# A minibinder against YyaQ, edit by edit

A tryptophan on a loop of the bacterial protein YyaQ offered a binder both a broad ring to lean against and a partner for hydrogen bonding. It belonged to a site that ran from aromatic loops, past several basic residues, to a helical surface mixing leucines with charged side chains.

Target sequence: MNQREFLLTHAANQYGISPEYLWEKLPSYAVLRHNNVRAKWFALIANVPKIKLGLKGEGNVEIANFKCIPELVGVLRQDKNILPAYHMNKEHWITVVLDNGIPDDELCQFQLMEESYRLTER

Starting binder, 63 residues: QLTLEELMRILGASSPRAAMRAVVDMYLAAGYTDDDDDPFDERGARDGDDDLAIIIAELRRRR

Folding the sequences together gives this model.
Amino acid sequence: MNQREFLLTHAANQYGISPEYLWEKLPSYAVLRHNNVRAKWFALIANVPKIKLGLKGEGNVEIANFKCIPELVGVLRQDKNILPAYHMNKEHWITVVLDNGIPDDELCQFQLMEESYRLTER
Amino acid sequence: QLTLEELMRILGASSPRAAMRAVVDMYLAAGYTDDDDDPFDERGARDGDDDLAIIIAELRRRR
């Protein structure tokens, strides 16, 4: 199971949230948003060309965008797998490159998603 | 710029996960709410994000 599938399964099991696919021209783009009145987004999972992210190598990579406390954005971007947010506001979001090696127990994608979920719940 | 290790030391956290949780907990306890109605960075189109205009246009059409 790739990391996209782990994140989607986690969101379904823990939050009761299923992905939304809003763009026919961008079929890999999966939005996770709250079921509440505000319906805020807490994740965007996408398959994107590496060149769009400034990454070396050919082809595409899976990414996940998460909401983040601005004061933490700079700290988190010191991780090699955490980039300035693609598409999203770079002050409040981060981009995580998925399936790029063995997951680090210190900065797990599930926790990054969990904290984004908590920040956007109200 | 603080490192994650320095942040852990300042917060007295035993791990990066605990440090991040502690920071988010402090913001939520202080009444943090997400005021950002539009997550997208419209300046990204000037930075070569060619798909951003397509993304935003489709979202506005669905409103």

Every structure and every judgment of binding here was predicted by computation, and none was measured.

That tryptophan, target W23, met the binder's helix 4. Binder helix 2 lay against the target's helical surface, and a long, acidic binder loop ran between the two regions. Each round edited the incumbent, the best design up to that point.

## The acidic loop and helix 2

Round 1 made T33W in the binder loop, where threonine had only grazed target R38 and R122. The edit was predicted to be neutral and was not kept. Tryptophan settled against both arginines, but contacts elsewhere disappeared, including a hydrogen bond from binder R62 to the backbone of target L22. The gains and losses may have cancelled.

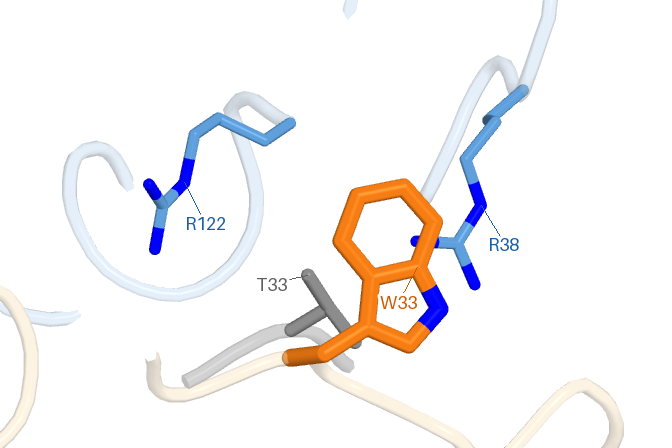
T33W beside target R38 and R122, with the old side chain in gray, the new one in orange and target residues in blue. Each close-up shows one of several predicted models, with close polar atoms joined by dashes; a bond that most other predictions lack is treated as absent in the text.

Round 2 combined V24Q+D51V. On helix 2, V24 had rested against target E115 and L119, while D51 on helix 4 had hardly reached target L26 and H87. The pair was predicted to be strongly deleterious. The binder could no longer be placed reliably on the target, so there were no new contacts to read. A polar amide may have suited the valine's position poorly, but either edit could have been responsible.

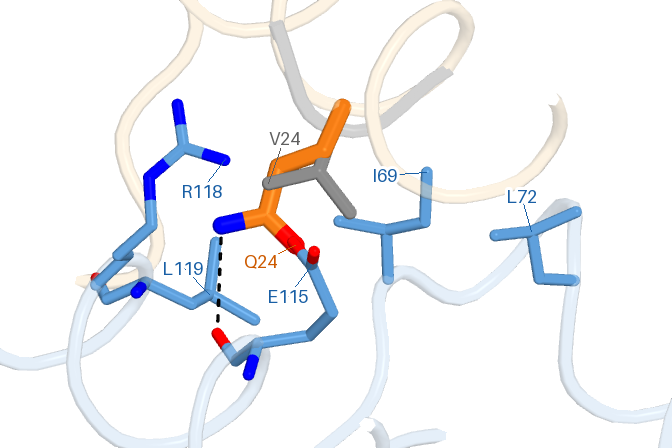
V24Q among target I69, L72, E115, R118 and L119.

In round 3, R21W replaced a helix 2 arginine that formed a salt bridge with target E115 while lying against the like-charged target R118. The prediction was deleterious. Tryptophan contacted target Q111, E114 and E115, but the salt bridge was gone, and binder V24 lost touch with target L119. The charge pair was probably worth more than the ring's packing, despite the nearby repulsion.

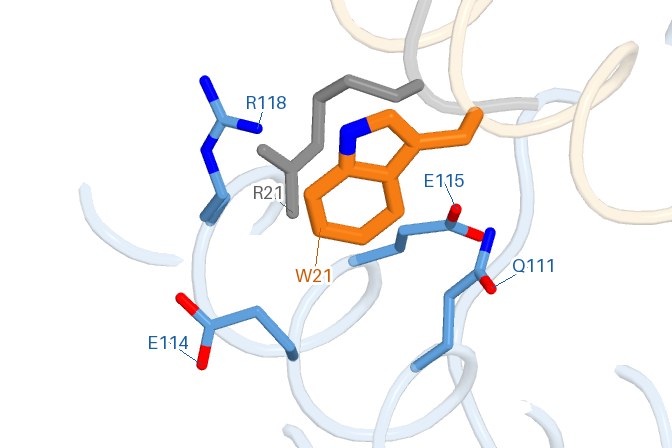
R21W with target Q111, E114, E115 and R118.

Round 4 reversed a loop charge with D35K, at the fringe of target R38 and K40. This was predicted to be neutral, leaving the starting design as the incumbent. Lysine merely brushed target K40, which suggested that the position was too peripheral for its charge to matter much.

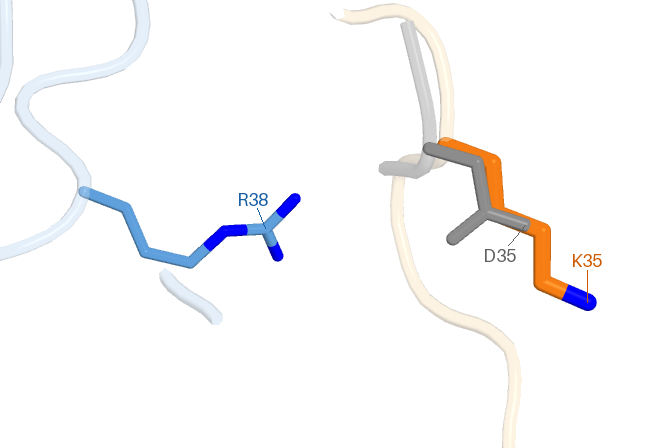
D35K near target R38.

## The contact faces of helices 4 and 2

Round 5 introduced L59Y on helix 4, where leucine had touched target W23 and W41. The edit was predicted to be beneficial and entered the incumbent. Tyrosine kept only the contact with target W41, while the backbone of binder I54 gained a hydrogen bond to target W23. Pairing aromatic rings may have helped, as may a small shift in how the helix sat.

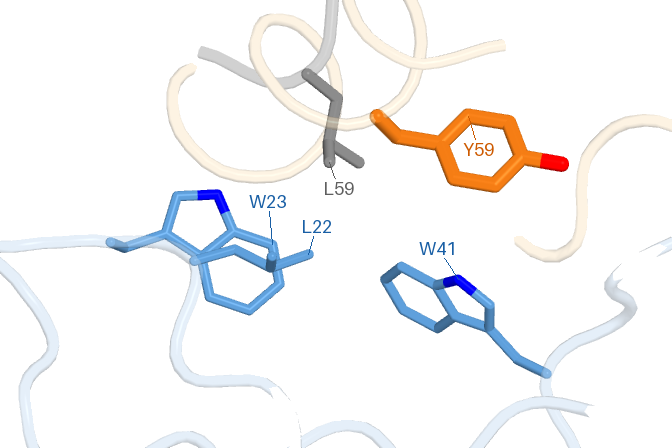
L59Y beside target L22, W23 and W41.

Round 6 shortened a helix 2 side chain with M20V. Methionine had reached target L76, L107, Q111, L112 and E115. Predicted to be beneficial, the edit was carried forward with L59Y. Valine touched only target Q111, so the contacts did not explain the gain. A compact side chain might have fitted more easily, or had less flexibility to give up on binding.

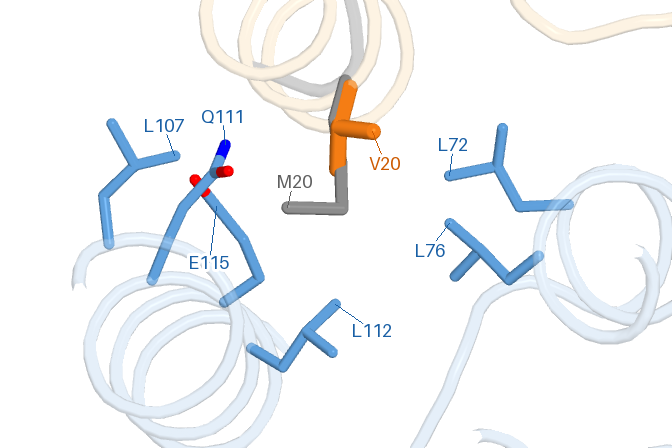
M20V among target L72, L76, L107, Q111, L112 and E115.

Round 7 tried I54F on helix 4, where isoleucine lay against target W23 and hydrogen-bonded to it through the backbone. The predicted effect was neutral, and the incumbent stood. Phenylalanine lay against target K25 instead, apparently trading one contact for another of similar worth.

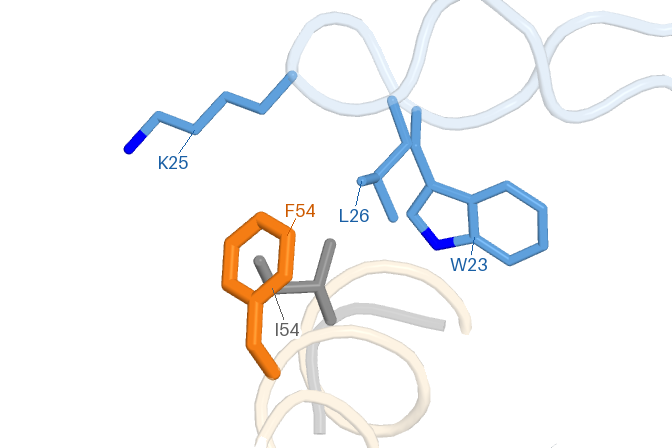
I54F with target W23, K25 and L26.

## The long loop and its approach to helix 4

In round 8, D36W replaced a loop aspartate that, in the incumbent, only skimmed target K40. It was predicted to be neutral and was set aside. Tryptophan packed against and hydrogen-bonded to target H92, and its backbone bonded to target K40. The cost of holding a loop in place may have offset these additions.

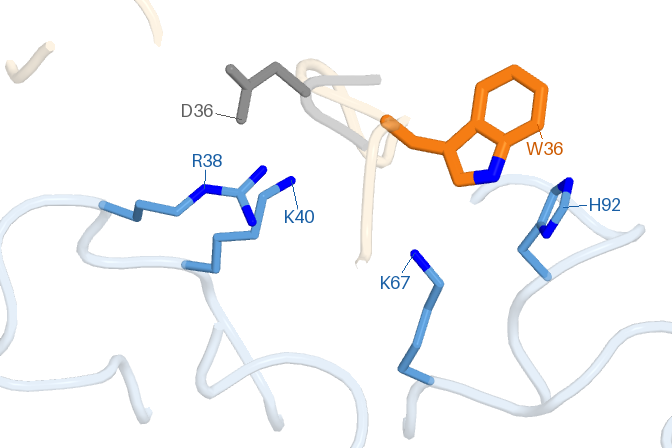
D36W near target R38, K40, K67 and H92.

Round 9 made D50P just before helix 4, where aspartate formed a salt bridge with target K52. This too was neutral in the prediction and was not adopted. Proline found no lasting partner, and binder D49 lost its hydrogen bond to target H87. These polar contacts may have contributed little, or proline's rigidity may have compensated.

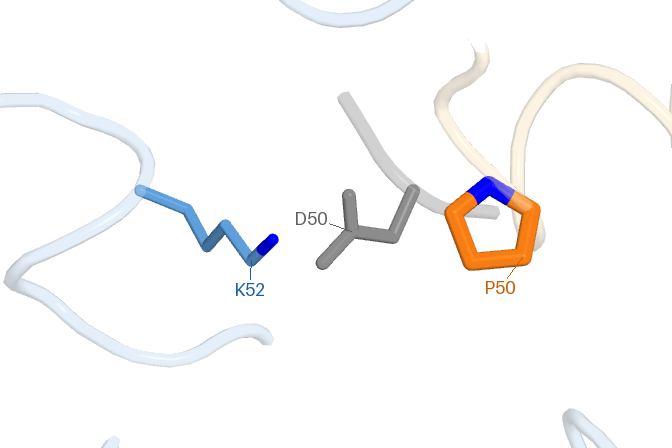
D50P beside target K52.

Round 10 paired F40W+I55A. Loop residue F40 had touched target W41 and M88, and I55 on helix 4 had nestled among target W23, L26, Y29 and H87. Together the edits were predicted to be deleterious. The new tryptophan added contacts with target W23 and H87, whereas alanine retained only target W23. An underfilled pocket at binder position 55 was a plausible cause, although neither edit was tested alone.

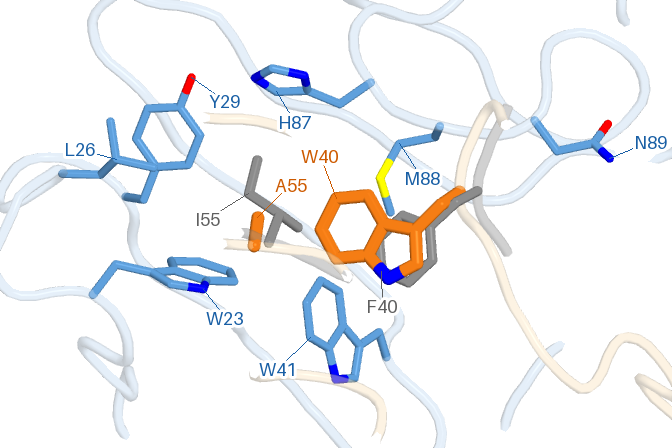
F40W+I55A among target W23, L26, Y29, W41, H87 and M88.

## Helix 2 against the target's helical surface

Round 11 exchanged basic residues with R17K. Arginine had packed against target Q111 and made a backbone hydrogen bond to it. The exchange was predicted to be neutral, so arginine stayed. Lysine preserved both interactions, which evidently did not need arginine's guanidinium group.

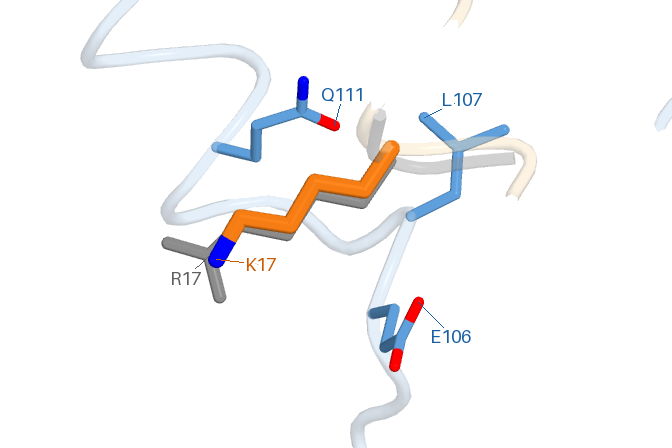
R17K with target E106, L107 and Q111.

Round 12 made V24R, replacing the valine that sat against target E115 and L119. A strongly deleterious effect was predicted. Arginine reached target I69 and E115 but brought its positive charge close to target R118, and binder R21 lost its salt bridge to target E115. Crowding and repulsion were likely causes. Round 2 was consistent with the same lesson, that this position seemed to suit a small, nonpolar side chain better than a long, polar one.

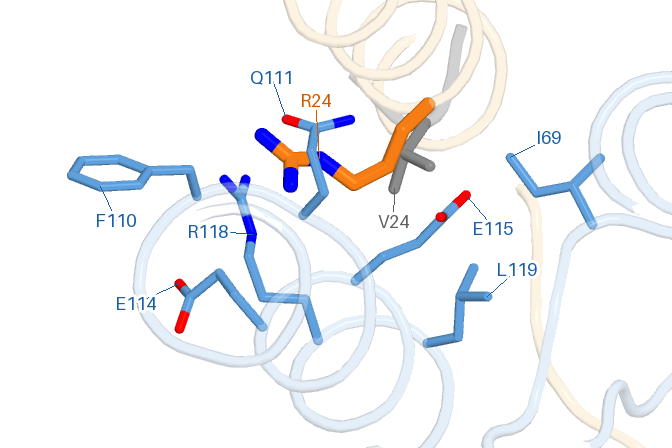
V24R amid target residues including I69, E115, R118 and L119.

Round 13 tested L28I farther along helix 2, where leucine leaned on target R118. Predicted to be neutral, it left the incumbent unchanged. Isoleucine made the same contact, so the branching of the side chain appeared unimportant.

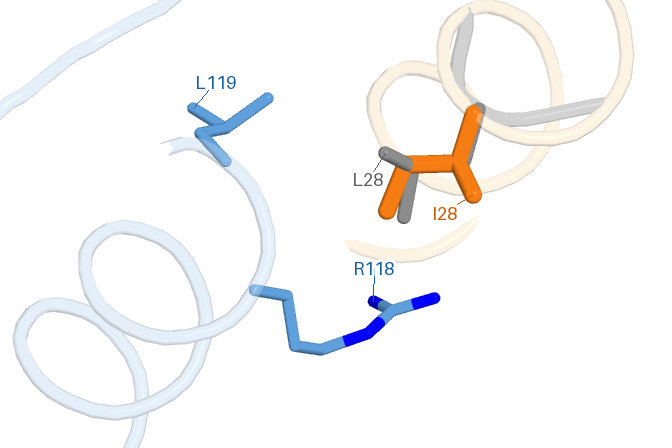
L28I beside target R118 and L119.

## The loop beside the basic patch

Round 14 removed a charge with D35N, where aspartate made only glancing contact with target R38 and K40. The edit was predicted to be neutral and was dropped. Asparagine stayed equally distant and, like lysine in round 4, suggested little preference for any charge here.

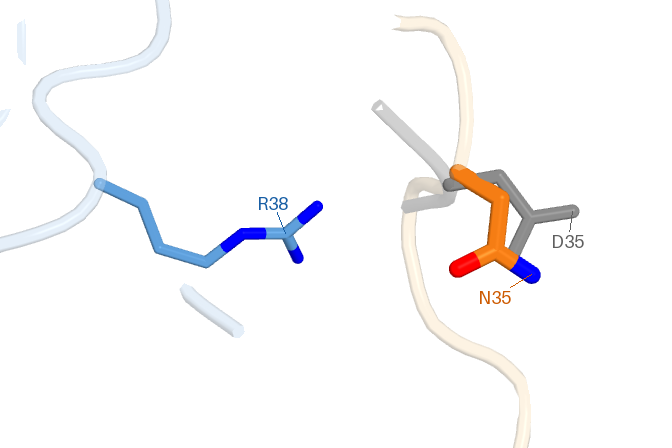
D35N near target R38.

Round 15 made D36Q next door, at the margin of target K40. The prediction was again neutral, and aspartate remained. Glutamine hardly engaged that lysine either. With an acid, an amide and a large ring all faring alike, binder position 36 looked permissive.

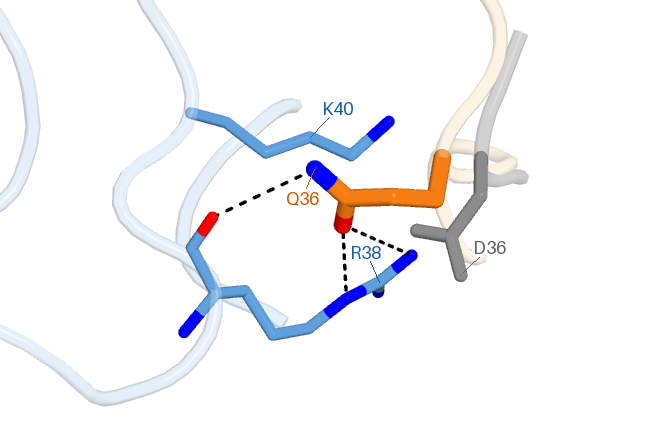
D36Q near target R38 and K40.

## Helix 4 and the aromatic pocket

Round 16 tried I55L in the pocket formed by target W23, L26, Y29 and H87, all of which isoleucine touched. It was predicted to be neutral and was not retained. Leucine met the same partners, presumably because it supplied the same nonpolar volume.

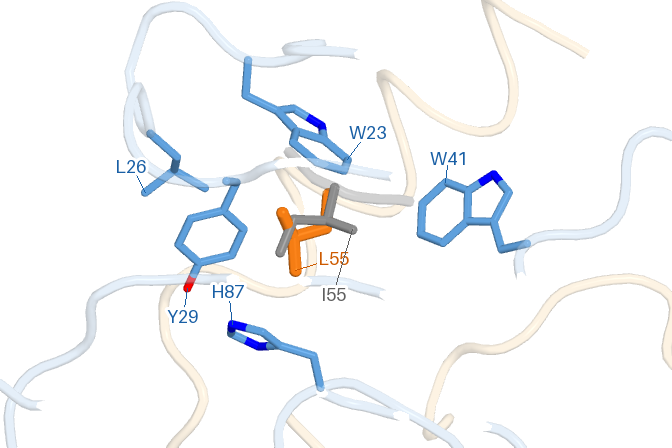
I55L among target W23, L26, Y29, W41 and H87.

Round 17 joined I54L+I55M. Binder I54 had packed against target W23 and bonded to it through the backbone, while I55 had contacted target W23, L26, Y29 and H87. The pair was predicted to be beneficial and became part of the incumbent. Leucine lay against target K25, and methionine kept the pocket contacts while taking over the backbone hydrogen bond to target W23. Binder Y59 also gained contact with target L22 and a hydrogen bond to target W41. The helix may have seated better with two less constrained side chains, but neither edit could be credited alone.

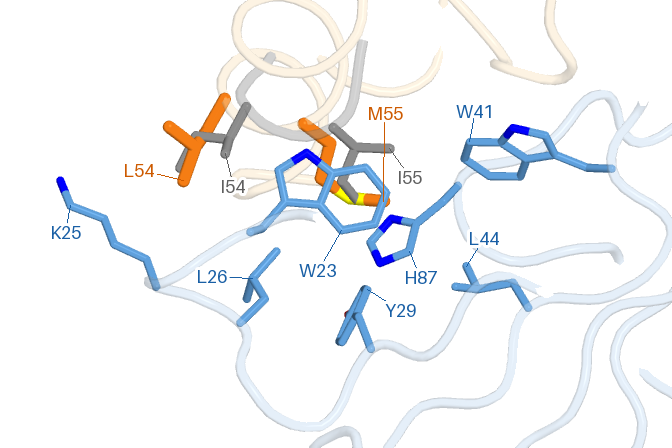
I54L+I55M with target W23, K25, L26, Y29, W41, L44 and H87.

## The whole interface

The best design carried M20V+I54L+I55M+L59Y, a combination predicted to be strongly beneficial relative to the start, and its interface was modelled with confidence.

Final binder: QLTLEELMRILGASSPRAAVRAVVDMYLAAGYTDDDDDPFDERGARDGDDDLALMIAEYRRRR

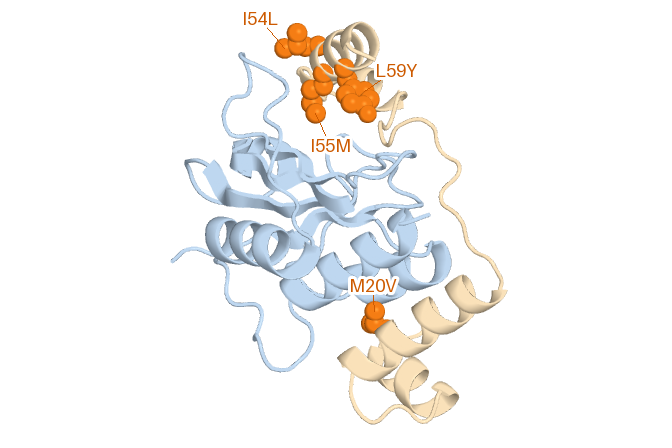
The final complex, with the target in pale blue, the binder in pale orange and side chains that differ from the start as orange spheres.

On binder helix 2, the predictions favored compact, nonpolar side chains at position 20, against target L107 and Q111, and at position 24, against target E115 and L119. Between them, they favored arginine at 21, paired with target E115. On helix 4, they favored tyrosine at 59 beside target W41 and a sizeable nonpolar residue at 55 in the pocket around target W23, with methionine there and leucine at 54 the best combination tried.

In the binder loop, D34 formed salt bridges with target K40 and K67, while P39 and D41 made backbone hydrogen bonds to target N89 and H87, respectively. These looked like anchors, though no edit tested them. Binder positions 17, 28, 33, 35, 36 and 50 tolerated the edits tried without predicted gain, even when contacts were added.

The predictions argued against trading the salt bridge at binder position 21 for a bulky ring, against enlarging 40 while shrinking 55, and most strongly against a long, polar or positively charged side chain at 24.